# Substitutions in a nanobody against a SnoaL-like protein

The starting design was a nanobody (VHH) modelled against a SnoaL-like domain-containing protein from Actinomycetes. All structures and binding effects here were computed, not measured, and could be mistaken.

Target: MREEIVEALAEVASALDRRDWEALGASFTDDAEGYSASGRDAIVAVVRAHLGGCGPSQHLLGNHRIEIDGDTARSLTYGRVHHVAADGDAVYECFGEYDDRWVRSPGGWRLTRRVFTVSYELGDRAVLQPG

Starting nanobody: QLQLVESGGGLVQAGGSLRLSCTASGFTAGMGWFRQGPGKEREFVASINGNGGSTYYADSVKGRFTISRDNAKNTLYLQMNSLKSEDTAVYYCAASGLFGTLRTGRTVYWGKGTRVTVSS

In silico complex, binder last:
């Protein structure tokens, strides 16, 4: 149960780092909220607009706090996310917490809501600005 | 750098209306308004997500203020109706990228602010 949510979190992080937009979208319900967007396709579009033009990234997760209630769950997990600019030496590292809501589905747990709250940041935020 | 420029502030009598605008110099995800009254901390007013699917309002403005955006113009609006003296503040436009949190104002881009004064 708990291990399933931890694995689902890792799968989302891996999809983000691999720029696997299909796998990323599959991690969300159709009507999910997250990344300042409503709906799976809009969420993927926002993420792709910011990450699709970046160089390497790593979403490192830990300190999981997970509450499961039947077919729903909530997780709080620390995220350390490092990004490198595609064309240079600039970096941006963001430290925060994912507050995630989940539902169980036949294919596994899916995100219904994701909020990332930043505790602090290092480097140049422009690394993640589209354009 | 992403830049946000507010306009539309001014002096208005209680019960009146104002419309604030904020133009962004580039792509944004969520956008919102904060305000800071005299001697107070900056507080959340309203936000709207990137595709306009969700809006949120502070309880103190719900029913009187309407947030909207025109993504073709990179412009955010705040329609303020039934203004009260307690609405007097500098109003700040905020925009998020991938990681910003509009409700708290953490890791967002800020405008310089526009002053709204509501007189009795």

Numbering is sequential along each chain, with no antibody scheme. In CDR1, binder F27 lay against target A49, H50 and P130. In CDR2, binder N49, G50, N51 and S54 hydrogen-bonded to the target loop spanning E33 to S38. In CDR3, binder L98 nestled against target Y35, V47, H50 and L51, while binder F99 met target Y92, C94, F116 and L128. Binder R106 through Y109 ran alongside target V118 and R125. All substitutions were in the binder.

## 1. L102Y

In a word, the prediction for L102Y was worse, and by a lot. Binder L102 had no persistent target contact, yet with tyrosine the complex could not be placed reliably. The bigger ring may have disturbed CDR3, but the contacts didn't explain it. The starting design remained the current lead.

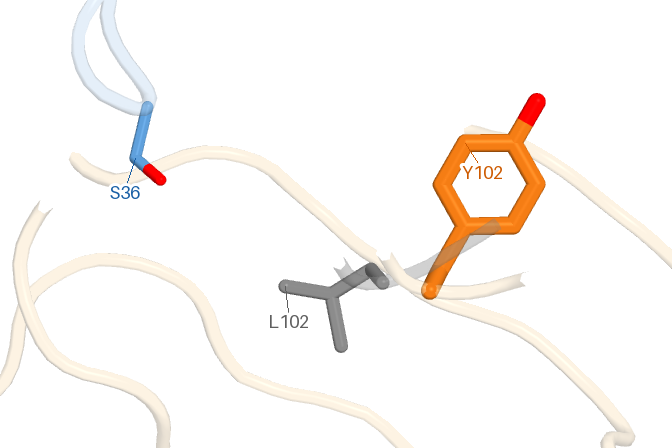
L102Y near target S36, with the old side chain gray, the new one orange and target residues blue. Each close-up shows one of several predicted models, with close polar atoms joined by dashes; the discussion ignores those that don't recur across predictions.

## 2. F99S

The F99S mutant was predicted to bind far less strongly than the current lead. The phenylalanine had rested against a largely hydrophobic patch, target Y92, C94, F116 and L128, and the mutant had no dependable pose. Serine may have offered nothing to make up for the lost ring, so F99 stayed.

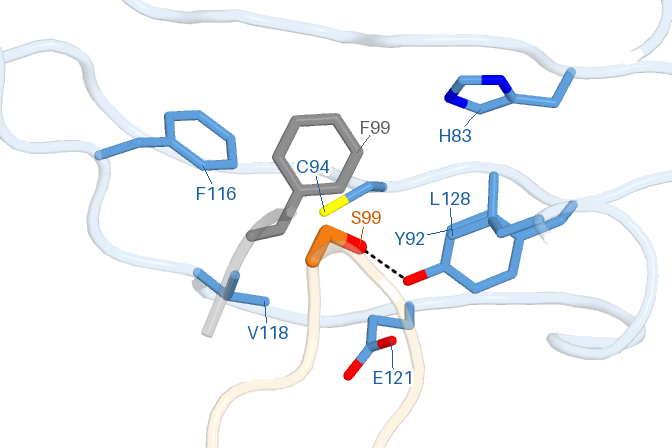
F99S with target H83, Y92, C94, F116, V118, E121 and L128.

## 3. S96G

The computed effect of S96G on binding was detrimental. Binder S96 had hydrogen-bonded to target S36, and the mutant's placement was uncertain. Glycine removes the hydroxyl and loosens the backbone, either of which could have mattered. It was not kept.

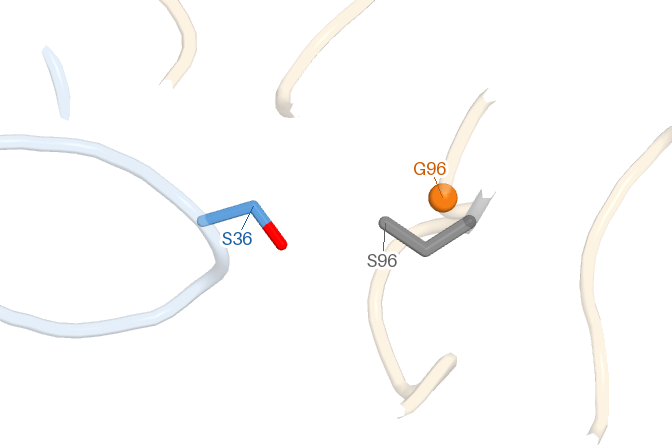
S96G beside target S36.

## 4. S96K+G97I

Versus the current lead, S96K+G97I was predicted to bind much worse. It replaced the serine bonded to target S36 and a glycine that grazed target H50, and no trustworthy pose emerged. Crowding by the larger side chains seemed plausible, though this mutant alone couldn't apportion blame. Both were dropped.

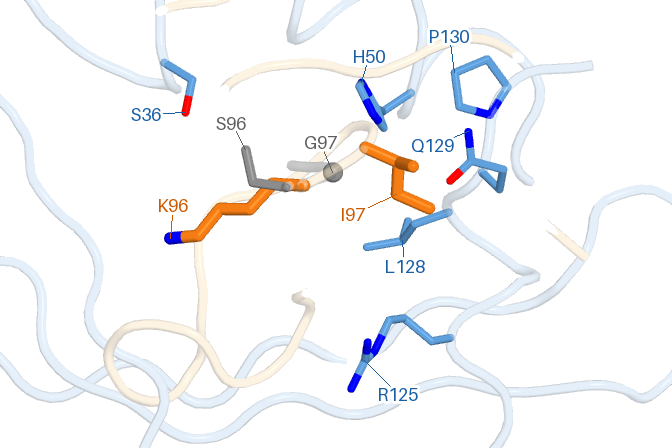
S96K+G97I laid onto the earlier design's pose, with target S36, H50, R125, L128, Q129 and P130.

## 5. V108F

If I had to sum up the prediction for V108F, it'd be far worse. Binder V108 had hydrogen-bonded to target R125 through its backbone, and the mutant had no well-defined placement. Phenylalanine offers the same backbone groups, so I suspect its ring was hard to accommodate. Valine stayed.

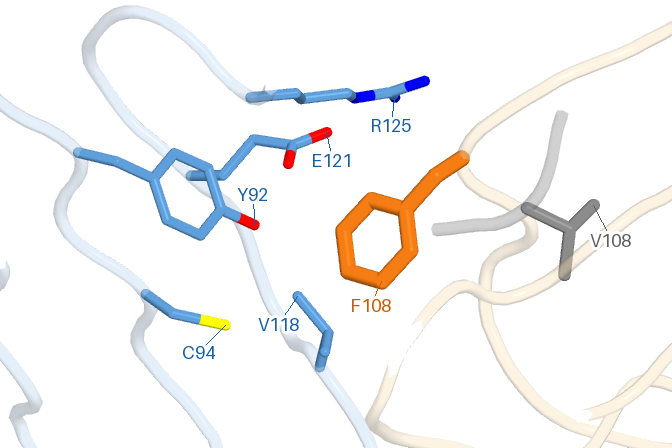
V108F with target Y92, C94, V118, E121 and R125.

## 6. L102V

The L102V mutant was expected to bind more strongly than the current lead. Neither leucine nor valine made lasting contact with the target, and binder R106 lost its hydrogen bond to the target S119 backbone, so the contacts didn't account for the gain. Given the tyrosine result, a compact residue may have suited the loop's shape. L102V was carried forward.

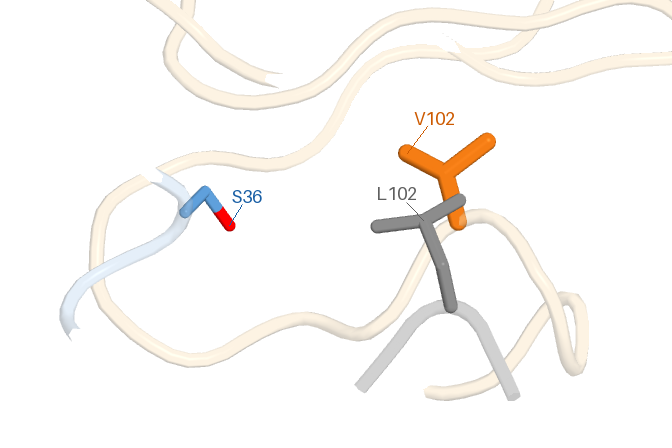
L102V near target S36.

## 7. G97L

The modelled effect of G97L on binding was severely detrimental. Binder G97 had only brushed target H50, and leucine left the binding mode unresolved. As with isoleucine earlier, there may have been too little room, or the loop may have needed backbone angles that favor glycine. G97 was retained.

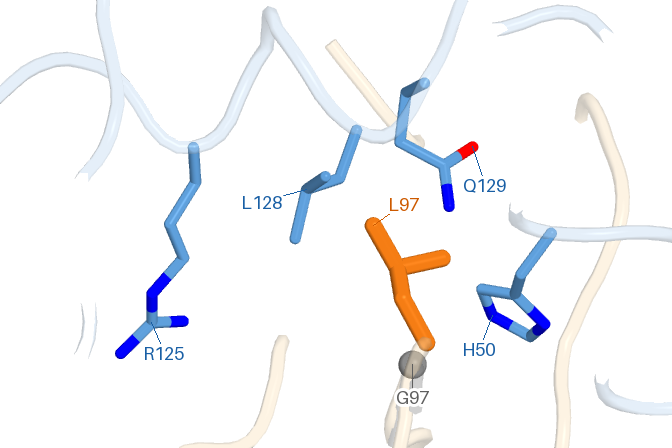
G97L laid onto the earlier design's pose, with target H50, R125, L128 and Q129.

## 8. F99V+V108L

Versus the current lead, F99V+V108L bound worse in the prediction. Binder F99 had contacted target V81, Y92, C94, F116 and L128, of which valine reached only L128. Binder L108 kept the backbone hydrogen bond to target R125. Lost packing was the visible change, but neither substitution was isolated, and neither was kept.

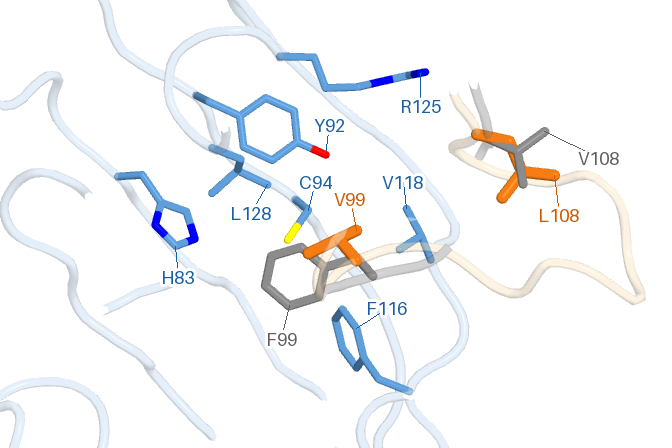
F99V+V108L with target H83, Y92, C94, F116, V118, R125 and L128.

## 9. S96K

My short verdict on the S96K prediction would be much worse. In the current lead, binder S96 only skimmed target S36, and lysine gave no credible pose. With so little contact to lose, lysine's length or charge was the likelier problem. It was damaging even without G97I, and was discarded.

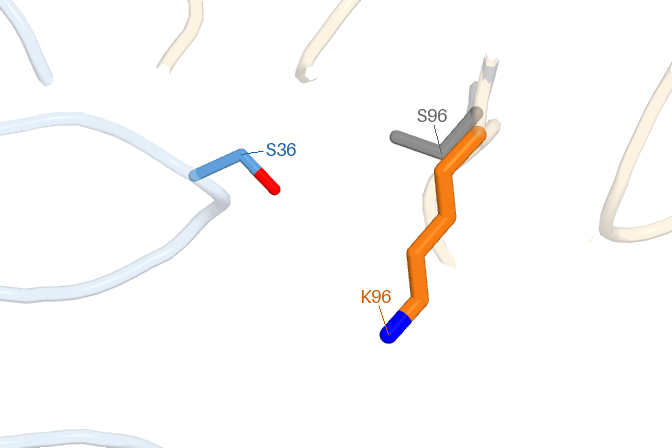
S96K laid onto the earlier design's pose, beside target S36.

## 10. T28L+N49L

The T28L+N49L mutant was computed to bind less strongly than the current lead. Binder position 28 lost its faint contact with target H50. Binder L49 lay against target S36, A37 and S38, but lacked the amide that had hydrogen-bonded to S38.

Elsewhere, binder A29 gained contact with target V46, and binder S96 regained its bond to target S36. The lost polar contact may have outweighed these, although T28L could also have contributed. The pair was dropped.

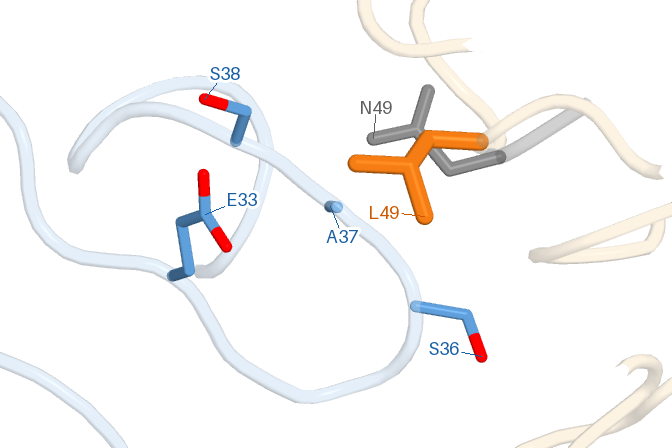
N49L with target E33, S36, A37 and S38.

## 11. N51D

The predicted effect of N51D on binding was unfavorable. Aspartate still touched target A42 but lost the hydrogen bond to the target S38 backbone, and binder N49 lost contact with target A37. Asparagine's side chain can donate a hydrogen bond, whereas aspartate's normally only accepts, so this site probably needed a donor. N51 stayed.

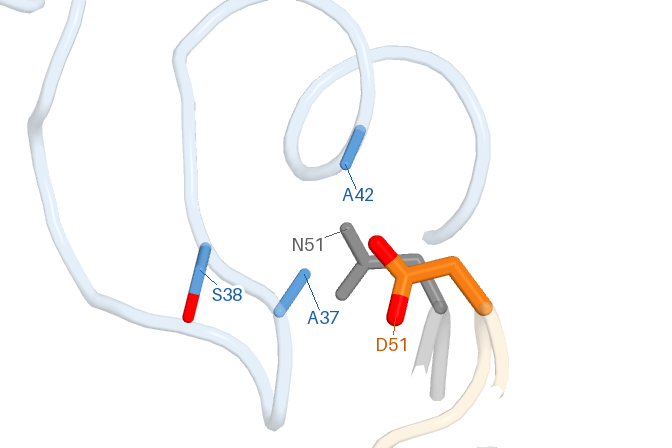
N51D with target A37, S38 and A42.

## 12. F99E

Versus the current lead, F99E was predicted to bind about equally well. Glutamate kept contact with target L128 but gave up target V81, Y92, C94 and F116, as valine had. The contacts didn't explain why this was tolerated when serine, in the starting design, was not. Hydrophobic packing alone was therefore an incomplete account of this position. The current lead kept F99.

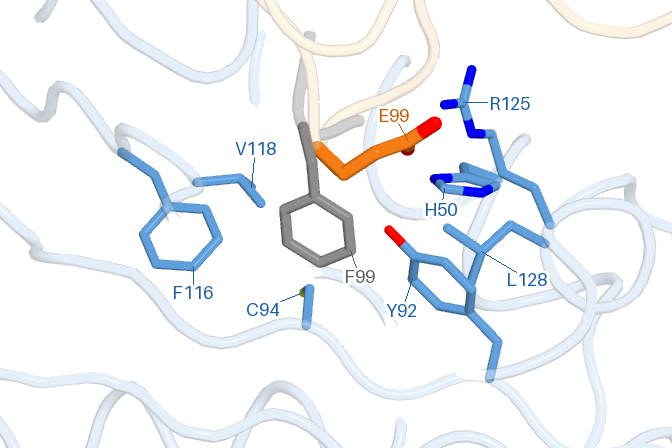
F99E with target H50, Y92, C94, F116, V118, R125 and L128.

## 13. V108E

Summed up briefly, the computed result for V108E was far worse. Valine's backbone had bonded to target R125, and the mutant could not be positioned with any certainty. A nearby arginine thus didn't guarantee a useful salt bridge. Together with phenylalanine and leucine, this suggested that a modest aliphatic side chain best preserved the pose. V108 remained.

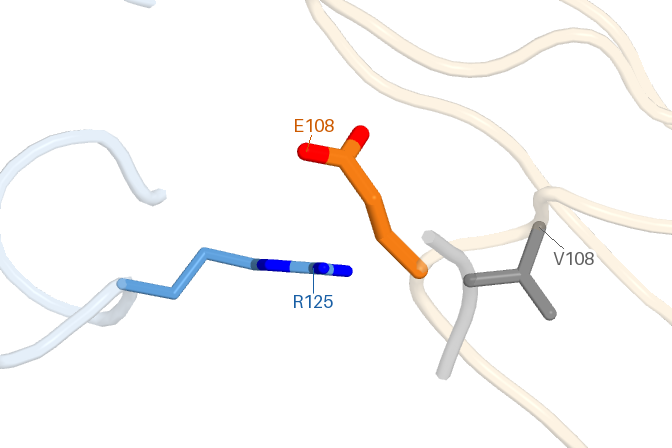
V108E beside target R125.

## 14. G53A

The G53A mutant was modelled as binding more strongly than the current lead. Alanine, like glycine, made only glancing contact with target S38, so no new interaction explained the result. Its methyl group restricts the backbone and might have steadied CDR2. G53A joined L102V in the current lead.

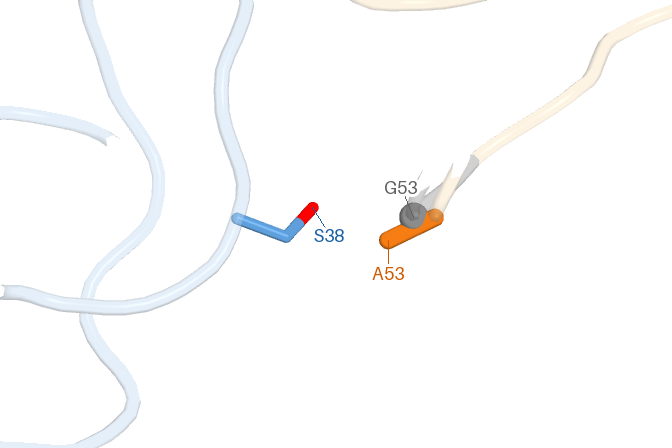
G53A beside target S38.

## 15. G50W

The predicted effect of G50W on binding was strongly favorable. Tryptophan preserved the backbone-to-backbone hydrogen bond with target S36 and added packing against A42, A45 and V46 on a target helix, although binder N49 lost contact with target A37. Those small nonpolar helix residues probably gave the broad indole ring a surface to cover while the backbone stayed anchored. G50W was carried forward.

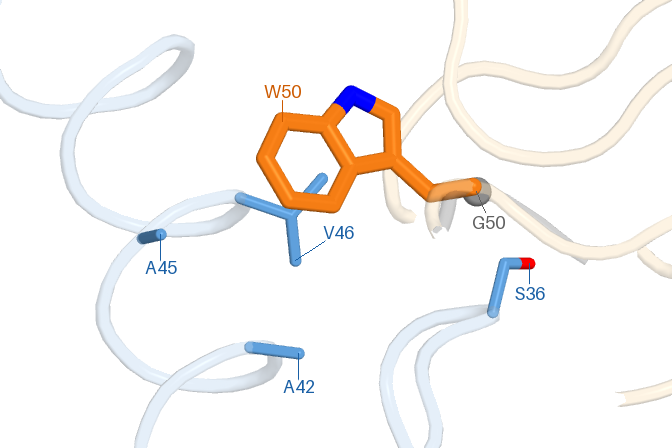
G50W with target S36, A42, A45 and V46.

## 16. R106N+T107G

Versus the current lead, R106N+T107G was expected to bind better. Binder N106 kept arginine's hydrogen bond to the target V118 backbone and also settled against target T117 and V118. Binder G107 traded threonine's packing against target V118 for light contact with target V118, E121 and R125, while binder F27 lost contact with target P130.

Smaller residues may have let this stretch fit the target strand more closely, but neither could be credited alone. Both entered the current lead.

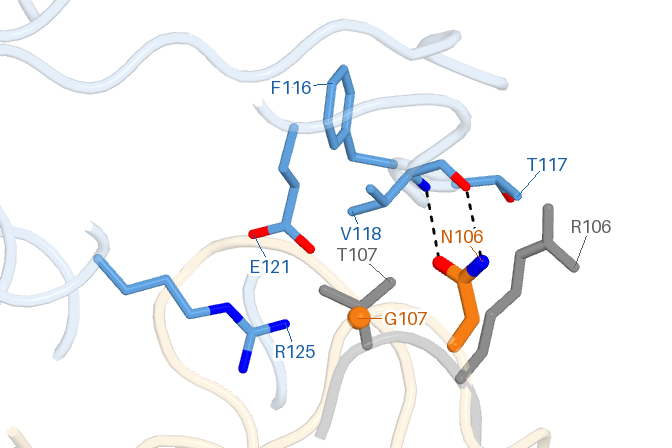
R106N+T107G with target F116, T117, V118, E121 and R125.

## 17. N106K

If I had to sum up the N106K prediction in a word, it'd be worse. Lysine lost the hydrogen bond to the target V118 backbone and only grazed target T117 and V118. Arginine had made that bond earlier, so geometry seemed a likelier cause than positive charge alone. N106 stayed.

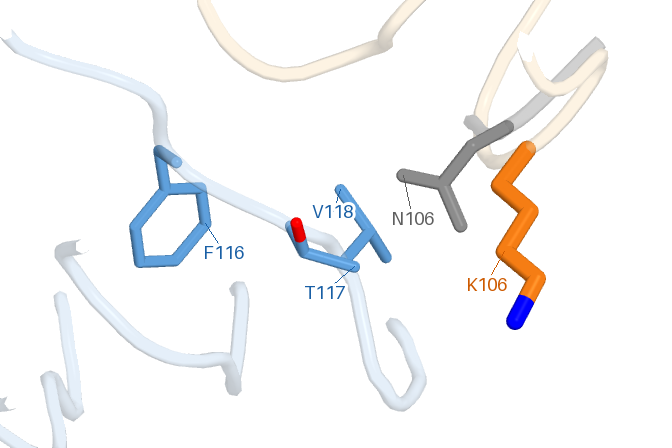
N106K with target F116, T117 and V118.

## The final design and what the target wants

The best design overall was mutant 16, carrying G50W+G53A+L102V+R106N+T107G. It was predicted to bind far better than the start, with a confidently modelled interface.

Final nanobody: QLQLVESGGGLVQAGGSLRLSCTASGFTAGMGWFRQGPGKEREFVASINWNGASTYYADSVKGRFTISRDNAKNTLYLQMNSLKSEDTAVYYCAASGLFGTVRTGNGVYWGKGTRVTVSS

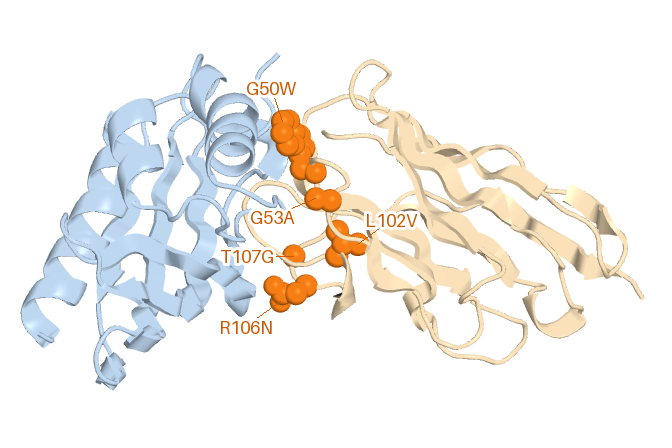
The whole final complex, with the target pale blue, the binder pale orange and side chains that differ from the start as orange spheres.

In the binder's CDR2, the predictions favored tryptophan at 50, covering target A42, A45 and V46, flanked by asparagines at 49 and 51 that hydrogen-bonded to target S38. Along target T117 and V118, they favored binder N106 paired with G107. Binder A53 and V102 also helped, without adding contacts.

Binder F27 and L98 supplied hydrophobic packing around target H50, while binder L2 met target Q129 and binder Y109 met target R125, though none was varied. Binder F99 covered the patch around target Y92 and F116, where glutamate was tolerated but serine was not. Binder V108 held target R125 through its backbone.

The predictions argued for keeping binder S96 and G97, and against tyrosine at 102, phenylalanine or glutamate at 108, and side chains that gave up the hydrogen bonds at 51, 106 and, less certainly, 49. Added bulk paid off most where it reached a nonpolar surface and left the existing hydrogen bond intact.